Engineer: What is the target, and where does the binder sit?

Analyst: It is large ribosomal subunit protein bL25 from Candidatus Erwinia haradaeae. An antibody Fv covers part of its β-sheet, with neighboring loops and helices rich in basic residues. Every structure and outcome here is computed, and none is measured.

Engineer: The target sequence is: MFIIHAESRKTYGTGSSRRLRRADKLPAIIYGRKITPWPIMLNQDLIMNIQSKIHFYKEILTIIIDGTEIPVKVHAIQRHPFKDKLQHIDFIRME

The starting Fv is: VH: EVQLLESGGGLVQPGGSLRLSCAASGFTVDDYSMAWVRQAPGKGLEWVSLLDVDDDNAYYADSVKGRFTISRDNSKNTLFLQMNRLRVEDTAVYFCVRLRLYPASGPELWGRGTLVTVSS VL: DIQMTQSPSTLSASVGDRVTMTCRASQTIYLGLAWYQQKPGKAPKLLIYQASNLQSGIPSRFSGSGSGTEFTLTISSLQPDDVATYYCQQDYKPSTFGLGTKVEIK

The two are predicted to dock like this:
């Protein structure tokens, strides 16, 4: 079972996702269950360490945001076409 | 309506240059990773270049590195591909593409393409 | 580099047939696979992302399955509008496309 610590993203208008990636963070979003989508940020290096494992893609993960635990699954990933790095992850709520 | 429209293709001799344009509407190019993908006649798809929204760097396939330059003009909401020292093997339809953030995927928005023919 | 092998290279079927085609990766790409449809003279269109997620606006007769190294695109009931070449794309490591499967009506 993977446990992932995340922070809420603040929305700053145009270009906010680019600034997050420049700070070596990985933008992501939690959605589903008719709950308002929740933009978050993750540590790029930590996610790259676990994303090579099959269970990351198949199992329910726990995202921790400010002490709140959210069960999710990986729904979609955008990867860099030329480098071995992630650009964005979608998580879908399990509850 | 969200769309991409390429222009600037044509017939050019080996060693020549062309500049392709990709006009975007319905979204801001500066907010996305934008790329060029090409398809030689009767062949498959090949990545050419990426302008990465994350670090604002340009990336190139080895086959075009040093000859092609990707750029954008945000005031015109337009992506460009400057192609120098063209070779016969650069003959292809060139597609402008956008990489989507939500839901995340590879290229989900494609232009209609513009044909570049490099021939004596 | 991760090599993608699509099979068959050409597939002939009748309208209404269930059609399947495969994409194999030279090493595991987990779920990092997309499928595209390209009609002659047109740009490719995204059908499936993350191996099995149907892109918005794509008919439900299209489905994707698989993980690891072997992936399948299925058309449950072939329609004339489905005559096209289908490409897979891995996006787990520096991205590559397969060479395509051309689907024809008998």
């Amino acid at each position: 079972m993977f446990i992932i610590h995340a922070e809420s993203r603040k929305t700053y208008g145009t270009g906010s996702s680019r600034r997050l990636r420049r700070a070596d963070k990985l933008p992501a979003i939690i959605y589903g269950r008719k709950i308002t989508p929740w933009p978050i940020m993750l540590n790029q290096d930590l996610i790259m360490n676990i994303q090579s494992k099959i269970h990351f893609y198949k199992e329910i993960l726990t995202i921790i945001i400010d002490g709140t635990e959210i069960p999710v699954k990986v729904h979609a990933i955008q990867r860099h076409p030329f480098k071995d790095k992630l650009q964005h992850i979608d998580f879908i709520r399990m509850e | 309506e969200v769309q991409l429209l390429e222009s600037g293709g044509g017939l050019v001799q080996p060693g020549g240059s062309l500049r392709l344009s990709c006009a975007a509407s319905g979204f801001t190019v500066d907010d996305y990773s934008m790329a060029w993908v090409r398809q030689a006649p009767g062949k498959g798809l090949e990545w050419v270049s990426l302008l990465d929204v994350d670090d604002d760097n340009a990336y190139y396939a080895d086959s075009v590195k040093g000859r092609f330059t990707i750029s954008r003009d945000n005031s015109k909401n337009t992506l460009f591909l400057q192609m120098n020292r063209l070779r016969v093997e650069d003959t292809a339809v060139y597609f402008c593409v956008r990489l989507r953030l939500y839901p995340a995927s590879g290229p989900e928005l494609w232009g209609r393409g513009t044909l570049v023919t490099v021939s004596s | 580099d991760i090599q993608m092998t699509q099979s068959p290279s050409t597939l002939s079927a009748s309208v209404g047939d269930r059609v399947t085609m495969t994409c194999r990766a030279s090493q595991t790409i987990y779920l990092g696979l997309a499928w595209y449809q390209q009609k002659p003279g047109k740009a490719p269109k995204l059908l499936i992302y993350q191996a099995s997620n149907l892109q918005s606006g794509i008919p439900s007769r299209f489905s994707g399955s698989g993980s690891g190294t072997e992936f399948t695109l299925t058309i449950s009931s072939l329609q004339p509008d489905d005559v096209a070449t289908y490409y897979c794309q891995q996006d787990y490591k520096p991205s590559t496309f397969g060479l395509g499967t051309k689907v024809e009506i008998k």

Numbering is sequential along each chain. Binder residues are marked HC (heavy chain) or LC (light chain), and unmarked residues are the target's. With this design as the reference, what do HC Y59N, LC Y49W and LC Y92W do?

Analyst: HC Tyr59 rests on His80, Phe82 and Lys83, LC Tyr49 on Ala76, and LC Tyr92 on Arg79. The modelled interface deteriorates, and no reliable pose emerges. Lost ring packing or crowding by tryptophan could be responsible.

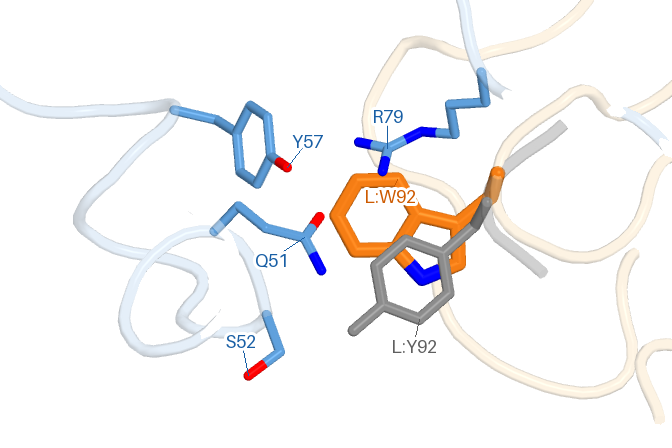
LC Y92W near Gln51, Tyr57 and Arg79, with the old side chain gray, the new one orange and target residues blue. Throughout, dashed lines are the polar contacts of just the one model drawn; the text goes by what most predictions agree on, which may be fewer bonds.

Engineer: What about HC D52N with HC L101G?

Analyst: HC Asp52 hydrogen-bonds to His80 and Gln87 and pairs with Lys85, while HC Leu101 packs against His88 and bonds to it through the backbone. The modelled interface deteriorates, leaving the pose uncertain. Asparagine gives up the charge, and glycine may loosen CDR-H3.

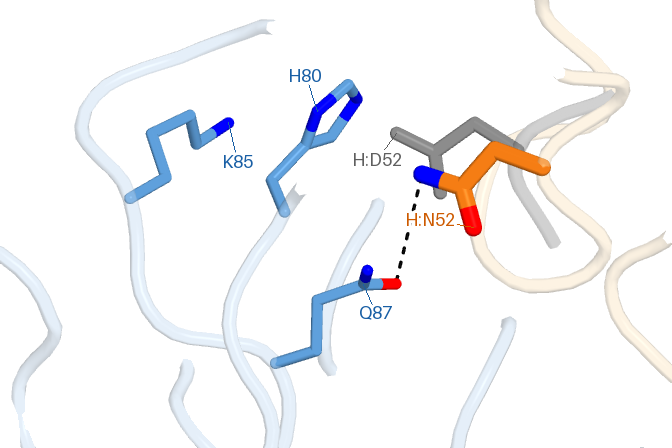
HC D52N beside His80, Lys85 and Gln87.

Engineer: And HC L101K with LC Y30W?

Analyst: HC Leu101 lies on His88. LC Tyr30 covers Ser52, Ile54 and Tyr57 and bonds to the Ser52 backbone. This pair makes the modelled interface deteriorate, again without a dependable pose. Lysine may suit this basic surface poorly, or tryptophan may be too bulky.

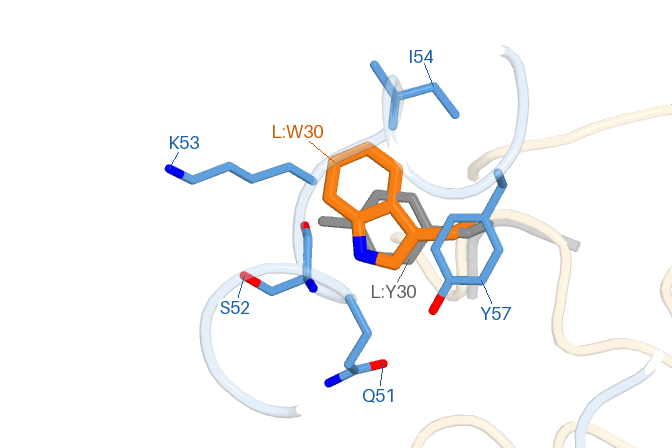
LC Y30W beside Ser52, Ile54 and Tyr57.

Engineer: How do HC S33Y, HC Y102S and LC P94K fare?

Analyst: HC Ser33 bonds to Gln87, HC Tyr102 touches Ile29, and LC Pro94 meets Phe82 and Lys83. The modelled interface holds about level. The new tyrosine bonds to Arg21 and the serine to Asp90, but the lysine only grazes the target, so gains and losses may cancel.

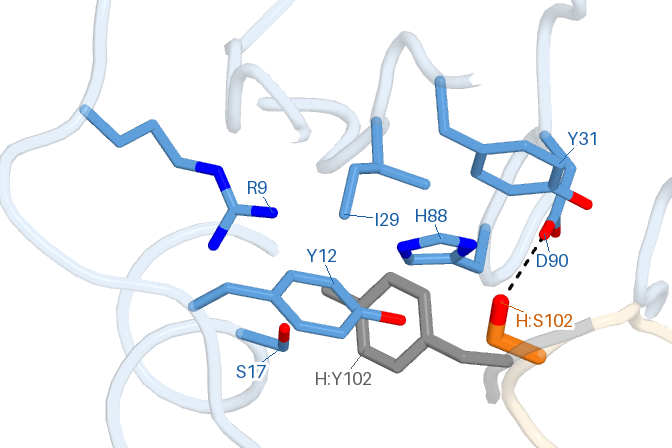
HC Y102S near Ile29, His88 and Asp90.

Engineer: Suppose we make HC S33R, HC L101S and HC Y102F?

Analyst: The original residues contact Gln87, His88 and Ile29, respectively. The modelled interface deteriorates sharply, and the Fv cannot be placed with confidence. Arginine near a basic helix and the loss of leucine's packing are both suspects.

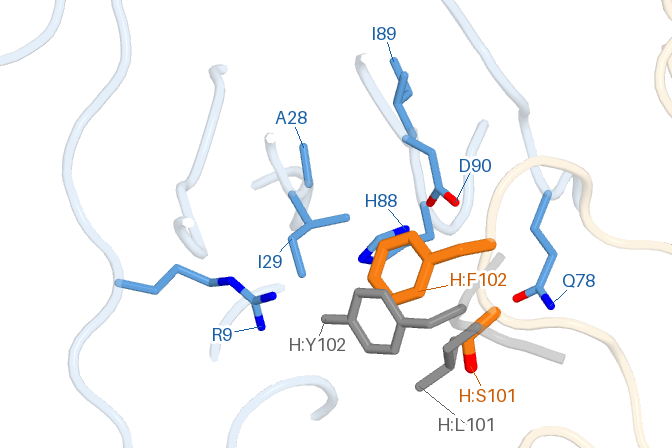
HC Y102F and HC L101S, overlaid on the reference pose near Ile29, His88 and Asp90.

Engineer: What of HC D54N, HC L101F and LC P94D?

Analyst: HC Asp54 only brushes Arg18, Arg21 and Lys85; HC Leu101 lies on His88, and LC Pro94 on Phe82 and Lys83. The modelled interface is essentially unchanged. Asparagine reaches Pro27 and the Gln87 backbone, phenylalanine keeps the His88 contacts, and aspartate makes little contact, possibly an even trade.

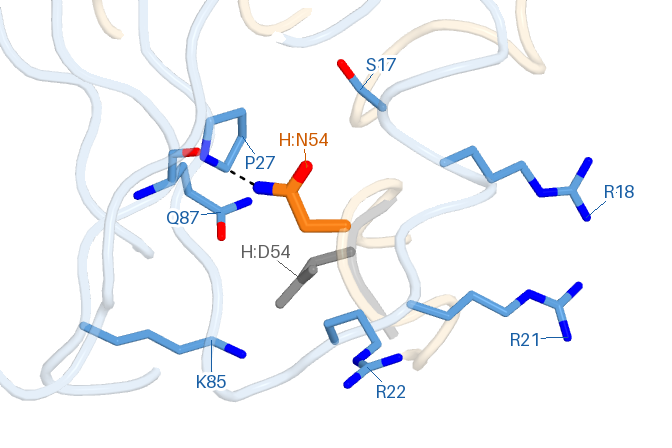
HC D54N near Arg21, Pro27 and Gln87.

Engineer: How about HC Y102S, HC A104E and LC Y30F?

Analyst: HC Tyr102 touches Ile29. HC Ala104 lies along Ala76 to Gln78, with a backbone bond to Asp90, and LC Tyr30 bonds to Ser52. The modelled interface improves, making this variant the reference. Serine packs on His88, glutamate bonds to Tyr12 and Ser17, and phenylalanine loses the hydrogen bond but adds Lys53. HC Pro103 now meets His88 and Asp90, so a reseated CDR-H3 may contribute.

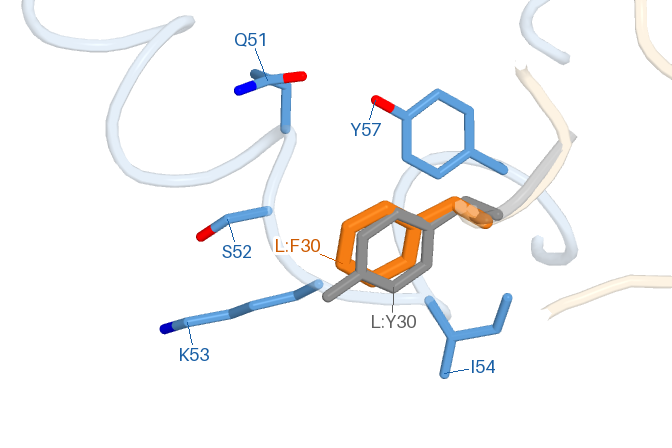
LC Y30F beside Ser52, Lys53, Ile54 and Tyr57.

Engineer: What happens with HC D52K and HC D56N?

Analyst: HC Asp52 bonds to His80, and HC Asp56 just skims Arg22. The modelled interface deteriorates severely, with no trustworthy pose. Removing two negative charges and adding a positive one probably works against this basic surface.

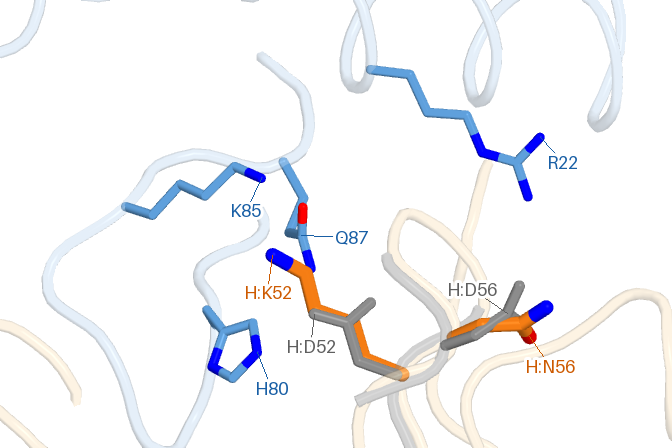
HC D52K and HC D56N, overlaid on the reference pose near Arg22, His80 and Lys85.

Engineer: And LC F30Y, LC G32A and LC S95T?

Analyst: LC Phe30 covers Ser52 to Ile54 and Tyr57, LC Gly32 hardly reaches Arg79, and LC Ser95 packs on Pro81 with a backbone-to-backbone bond. Here the modelled interface deteriorates. Tyrosine regains the Ser52 bond and alanine adds little, while threonine nearly lets go of Pro81, which may be the cost.

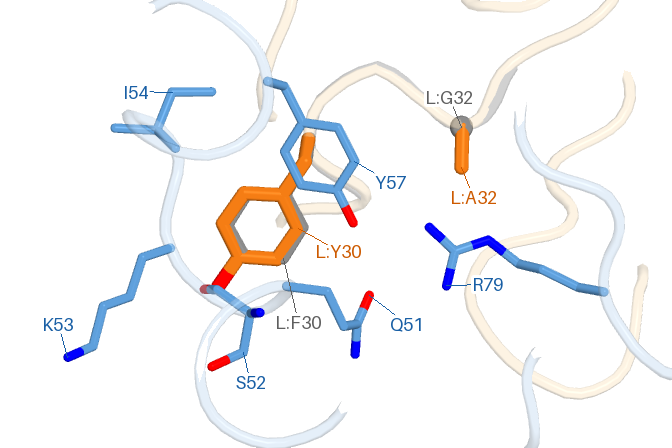
LC F30Y and LC G32A near Ser52, Tyr57 and Arg79.

Engineer: What do HC D52G, HC D54Q and HC Y59L give?

Analyst: HC Asp52 bonds to His80, HC Asp54 now pairs with Arg21, and HC Tyr59 rests on His80, Phe82 and Lys83. The modelled interface deteriorates greatly, and the pose becomes unreliable. CDR-H2 loses two charges and a ring together, so no single cause stands out.

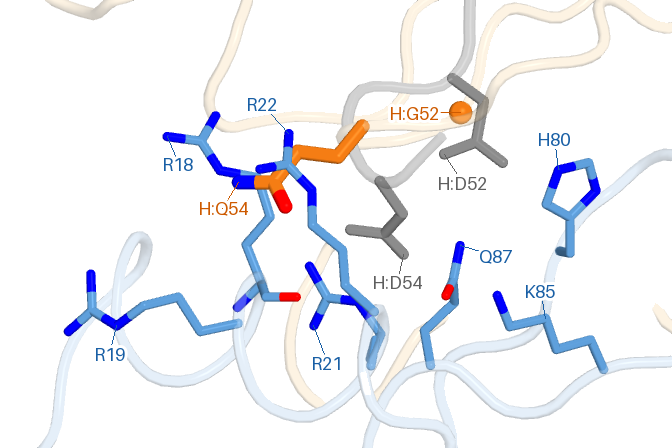
HC D54Q and HC D52G, overlaid on the reference pose near Arg21, Arg22 and His80.

Engineer: What about HC S105T with LC Y49F?

Analyst: HC Ser105 scarcely reaches Thr14, and LC Tyr49 sits on Ala76. The modelled interface improves, and both mutations enter the reference. Threonine packs on Thr14, phenylalanine adds His75, and HC Arg100 gains a salt bridge to Asp90. An added methyl and a removed hydroxyl may allow a closer fit.

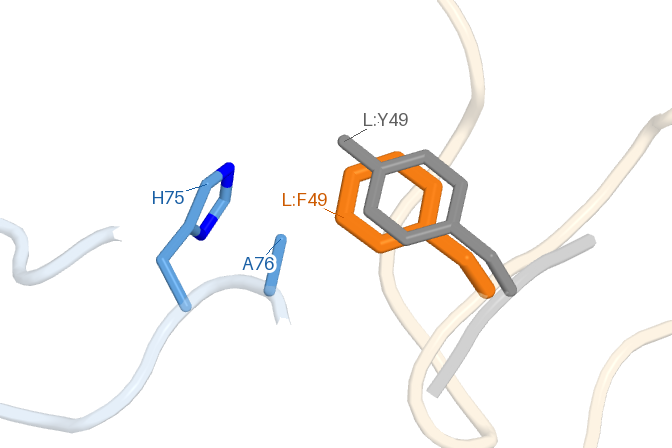
LC Y49F beside His75 and Ala76.

Engineer: And HC T105V with LC F49Y?

Analyst: HC Thr105 touches Thr14, and LC Phe49 touches His75 and Ala76. The modelled interface deteriorates. Valine finds no steady partner, tyrosine loses His75, and the Asp90 salt bridge disappears. Since valine resembles threonine in shape, the hydroxyl may matter, though the tyrosine could equally be responsible.

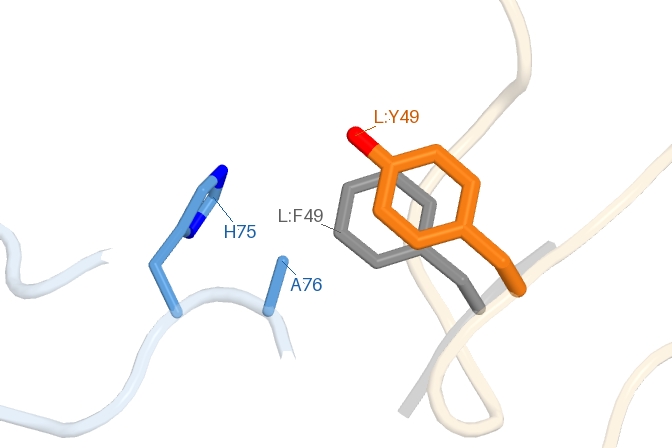
LC F49Y beside His75 and Ala76.

Engineer: How do HC D55E and HC Y59I compare?

Analyst: HC Asp55 pairs with Lys83, to which HC Tyr59 now also hydrogen-bonds. With these mutations the modelled interface deteriorates. Glutamate adds a salt bridge to Lys85, but isoleucine keeps only Phe82. The extra ion pair apparently cannot replace the ring's broad contact.

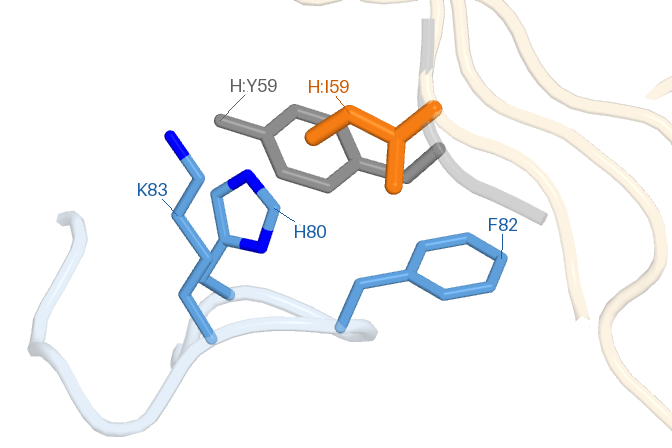
HC Y59I beside His80, Phe82 and Lys83.

Engineer: What of HC Y59R with HC L101F?

Analyst: HC Tyr59 holds the His80 to Lys83 loop, and HC Leu101 now lies on Arg21 and Gln87. The modelled interface deteriorates markedly. Arginine loses His80 and puts positive charge beside Lys83, while phenylalanine trades Gln87 for Pro27. Phenylalanine was tolerated earlier, so repulsion seems the likelier cause.

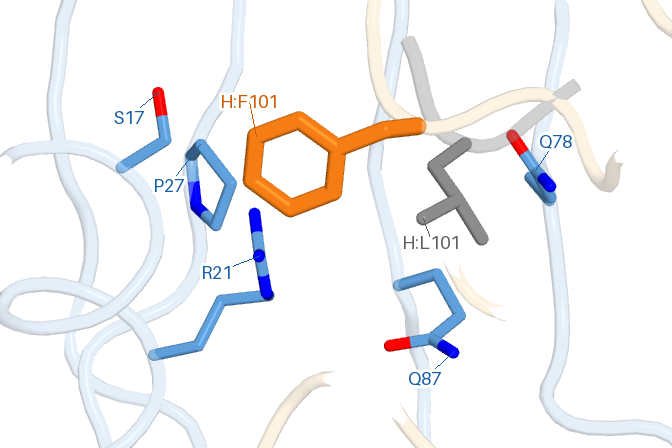
HC L101F near Arg21, Pro27 and Gln87.

Engineer: Suppose we make HC A58T, HC S102F and LC F30Y?

Analyst: HC Ala58 has no lasting contact, HC Ser102 touches His88, and LC Phe30 covers the Ile54 patch. The modelled interface deteriorates. Threonine stays unengaged, tyrosine bonds to Ser52, and phenylalanine reaches Arg9, Ser17, Leu20 and Pro27. HC Leu101 loses Gln87 and HC Glu104 loses Ser17, suggesting that the ring displaces its neighbors.

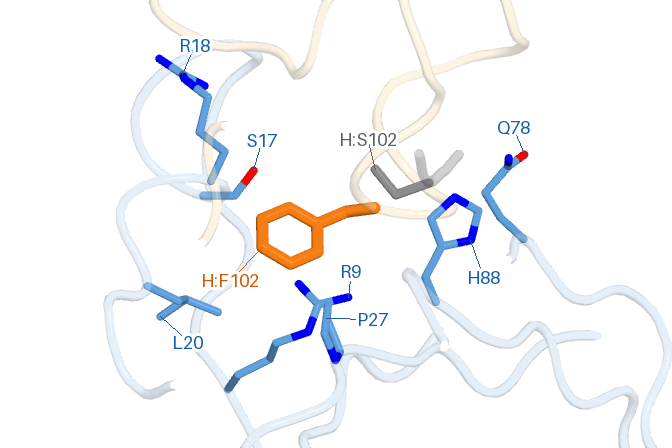
HC S102F near Arg9, Ser17, Leu20 and Pro27.

Engineer: What do HC R100V and LC S95H do?

Analyst: HC Arg100 bonds to Gln78 and pairs with Asp90, and LC Ser95 shares a backbone bond with Pro81. The modelled interface improves, so this becomes the reference. Valine keeps only packing on Gln78. Histidine retains the Pro81 bond, adds one to the Arg79 backbone and packs on both, while LC Asp91 pairs with Arg79. That fuller grip may outweigh the lost Asp90 bridge.

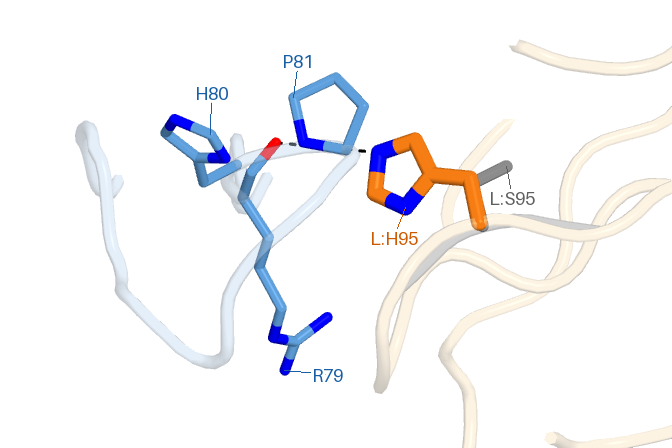
LC S95H beside Arg79, His80 and Pro81.

Engineer: And HC Y59I, LC F30V and LC H95W?

Analyst: HC Tyr59 contacts His80, Phe82 and Lys83, LC Phe30 the Ile54 patch, and LC His95 Arg79 and Pro81. The modelled interface deteriorates steeply. Isoleucine loses His80 and the Lys83 bond, valine loses Lys53, and tryptophan loses Arg79. These losses probably compound.

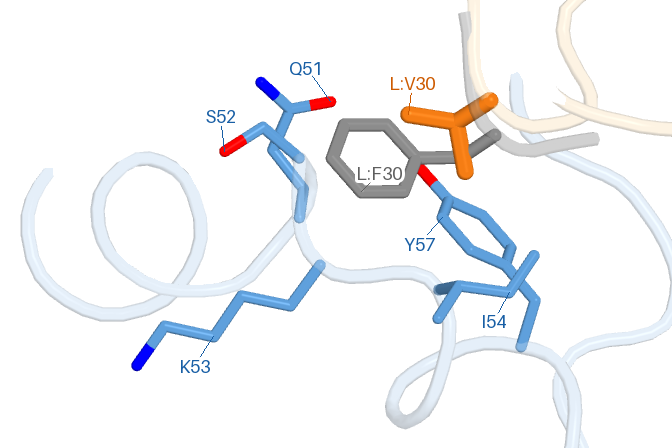
LC F30V beside Ser52, Lys53, Ile54 and Tyr57.

Engineer: How do HC S33H, HC E104P and LC Q50L fare?

Analyst: HC Ser33 has no stable partner by now. HC Glu104 touches Tyr12 and Gly13 and bonds to Ser17, and LC Gln50 bonds to the Val74 backbone. The modelled interface improves, and the reference takes all three. Histidine bonds to Gln87, proline packs on Ile29, and leucine settles on Tyr57, Val74 and His75. Nonpolar packing plausibly suits these patches, and proline may stiffen the loop.

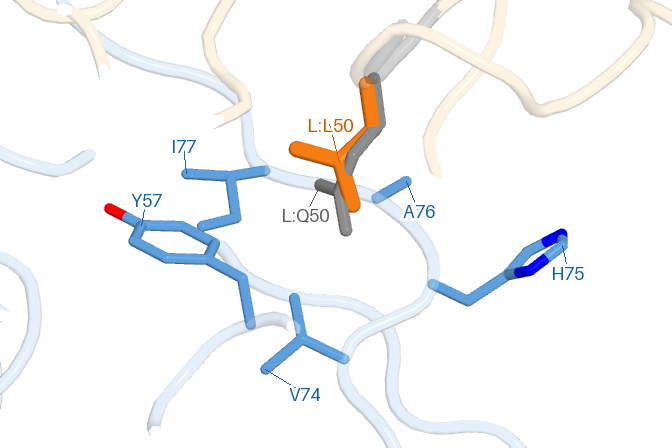
LC Q50L beside Tyr57, Val74 and His75.

Engineer: Which design is best overall?

Analyst: That variant, whose modelled interface is confidently predicted and greatly improved over the start. It carries HC S33H, R100V, Y102S, A104P and S105T, and LC Y30F, Y49F, Q50L and S95H.

Its sequence is: VH: EVQLLESGGGLVQPGGSLRLSCAASGFTVDDYHMAWVRQAPGKGLEWVSLLDVDDDNAYYADSVKGRFTISRDNSKNTLFLQMNRLRVEDTAVYFCVRLVLSPPTGPELWGRGTLVTVSS VL: DIQMTQSPSTLSASVGDRVTMTCRASQTIFLGLAWYQQKPGKAPKLLIFLASNLQSGIPSRFSGSGSGTEFTLTISSLQPDDVATYYCQQDYKPHTFGLGTKVEIK

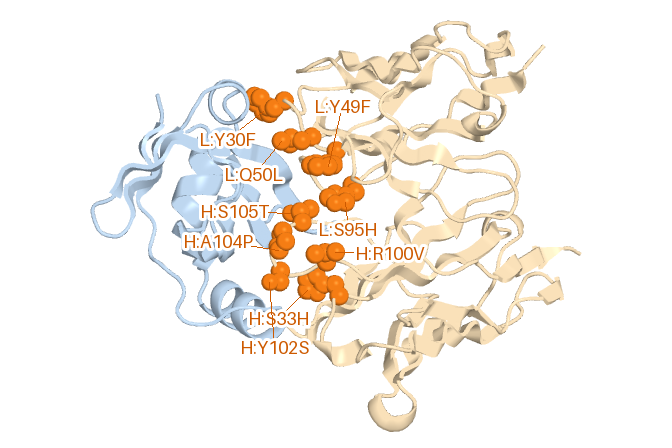
The final complex, with the target pale blue, the binder pale orange and side chains that differ from the start as orange spheres.

Engineer: So what does this target want from a binder?

Analyst: Mutations always came in groups, so individual preferences are inferred. The predictions favor an acidic CDR-H2, with HC Asp52 and HC Asp55 at Lys83 and HC Asp54 at Arg21. Around Arg79 to Lys83 they favor rings, namely HC Trp47, HC Tyr59 and LC His95, with LC Asp91 pairing with Arg79.

Nonpolar LC Phe30, LC Phe49 and LC Leu50 suit the surface around Ile54, Tyr57 and His75. In CDR-H3, the predictions favor hydrophobic HC Leu101, small HC Ser102, HC Pro103 and HC Pro104 on Ile29, and HC Thr105, which ends up bonding to His88 and Asp90. Nearby, HC His33 bonds to Gln87.

They argue against replacing HC Asp52 or HC Tyr59, adding positive charge to CDR-H2, and putting glycine, serine or lysine at HC position 101.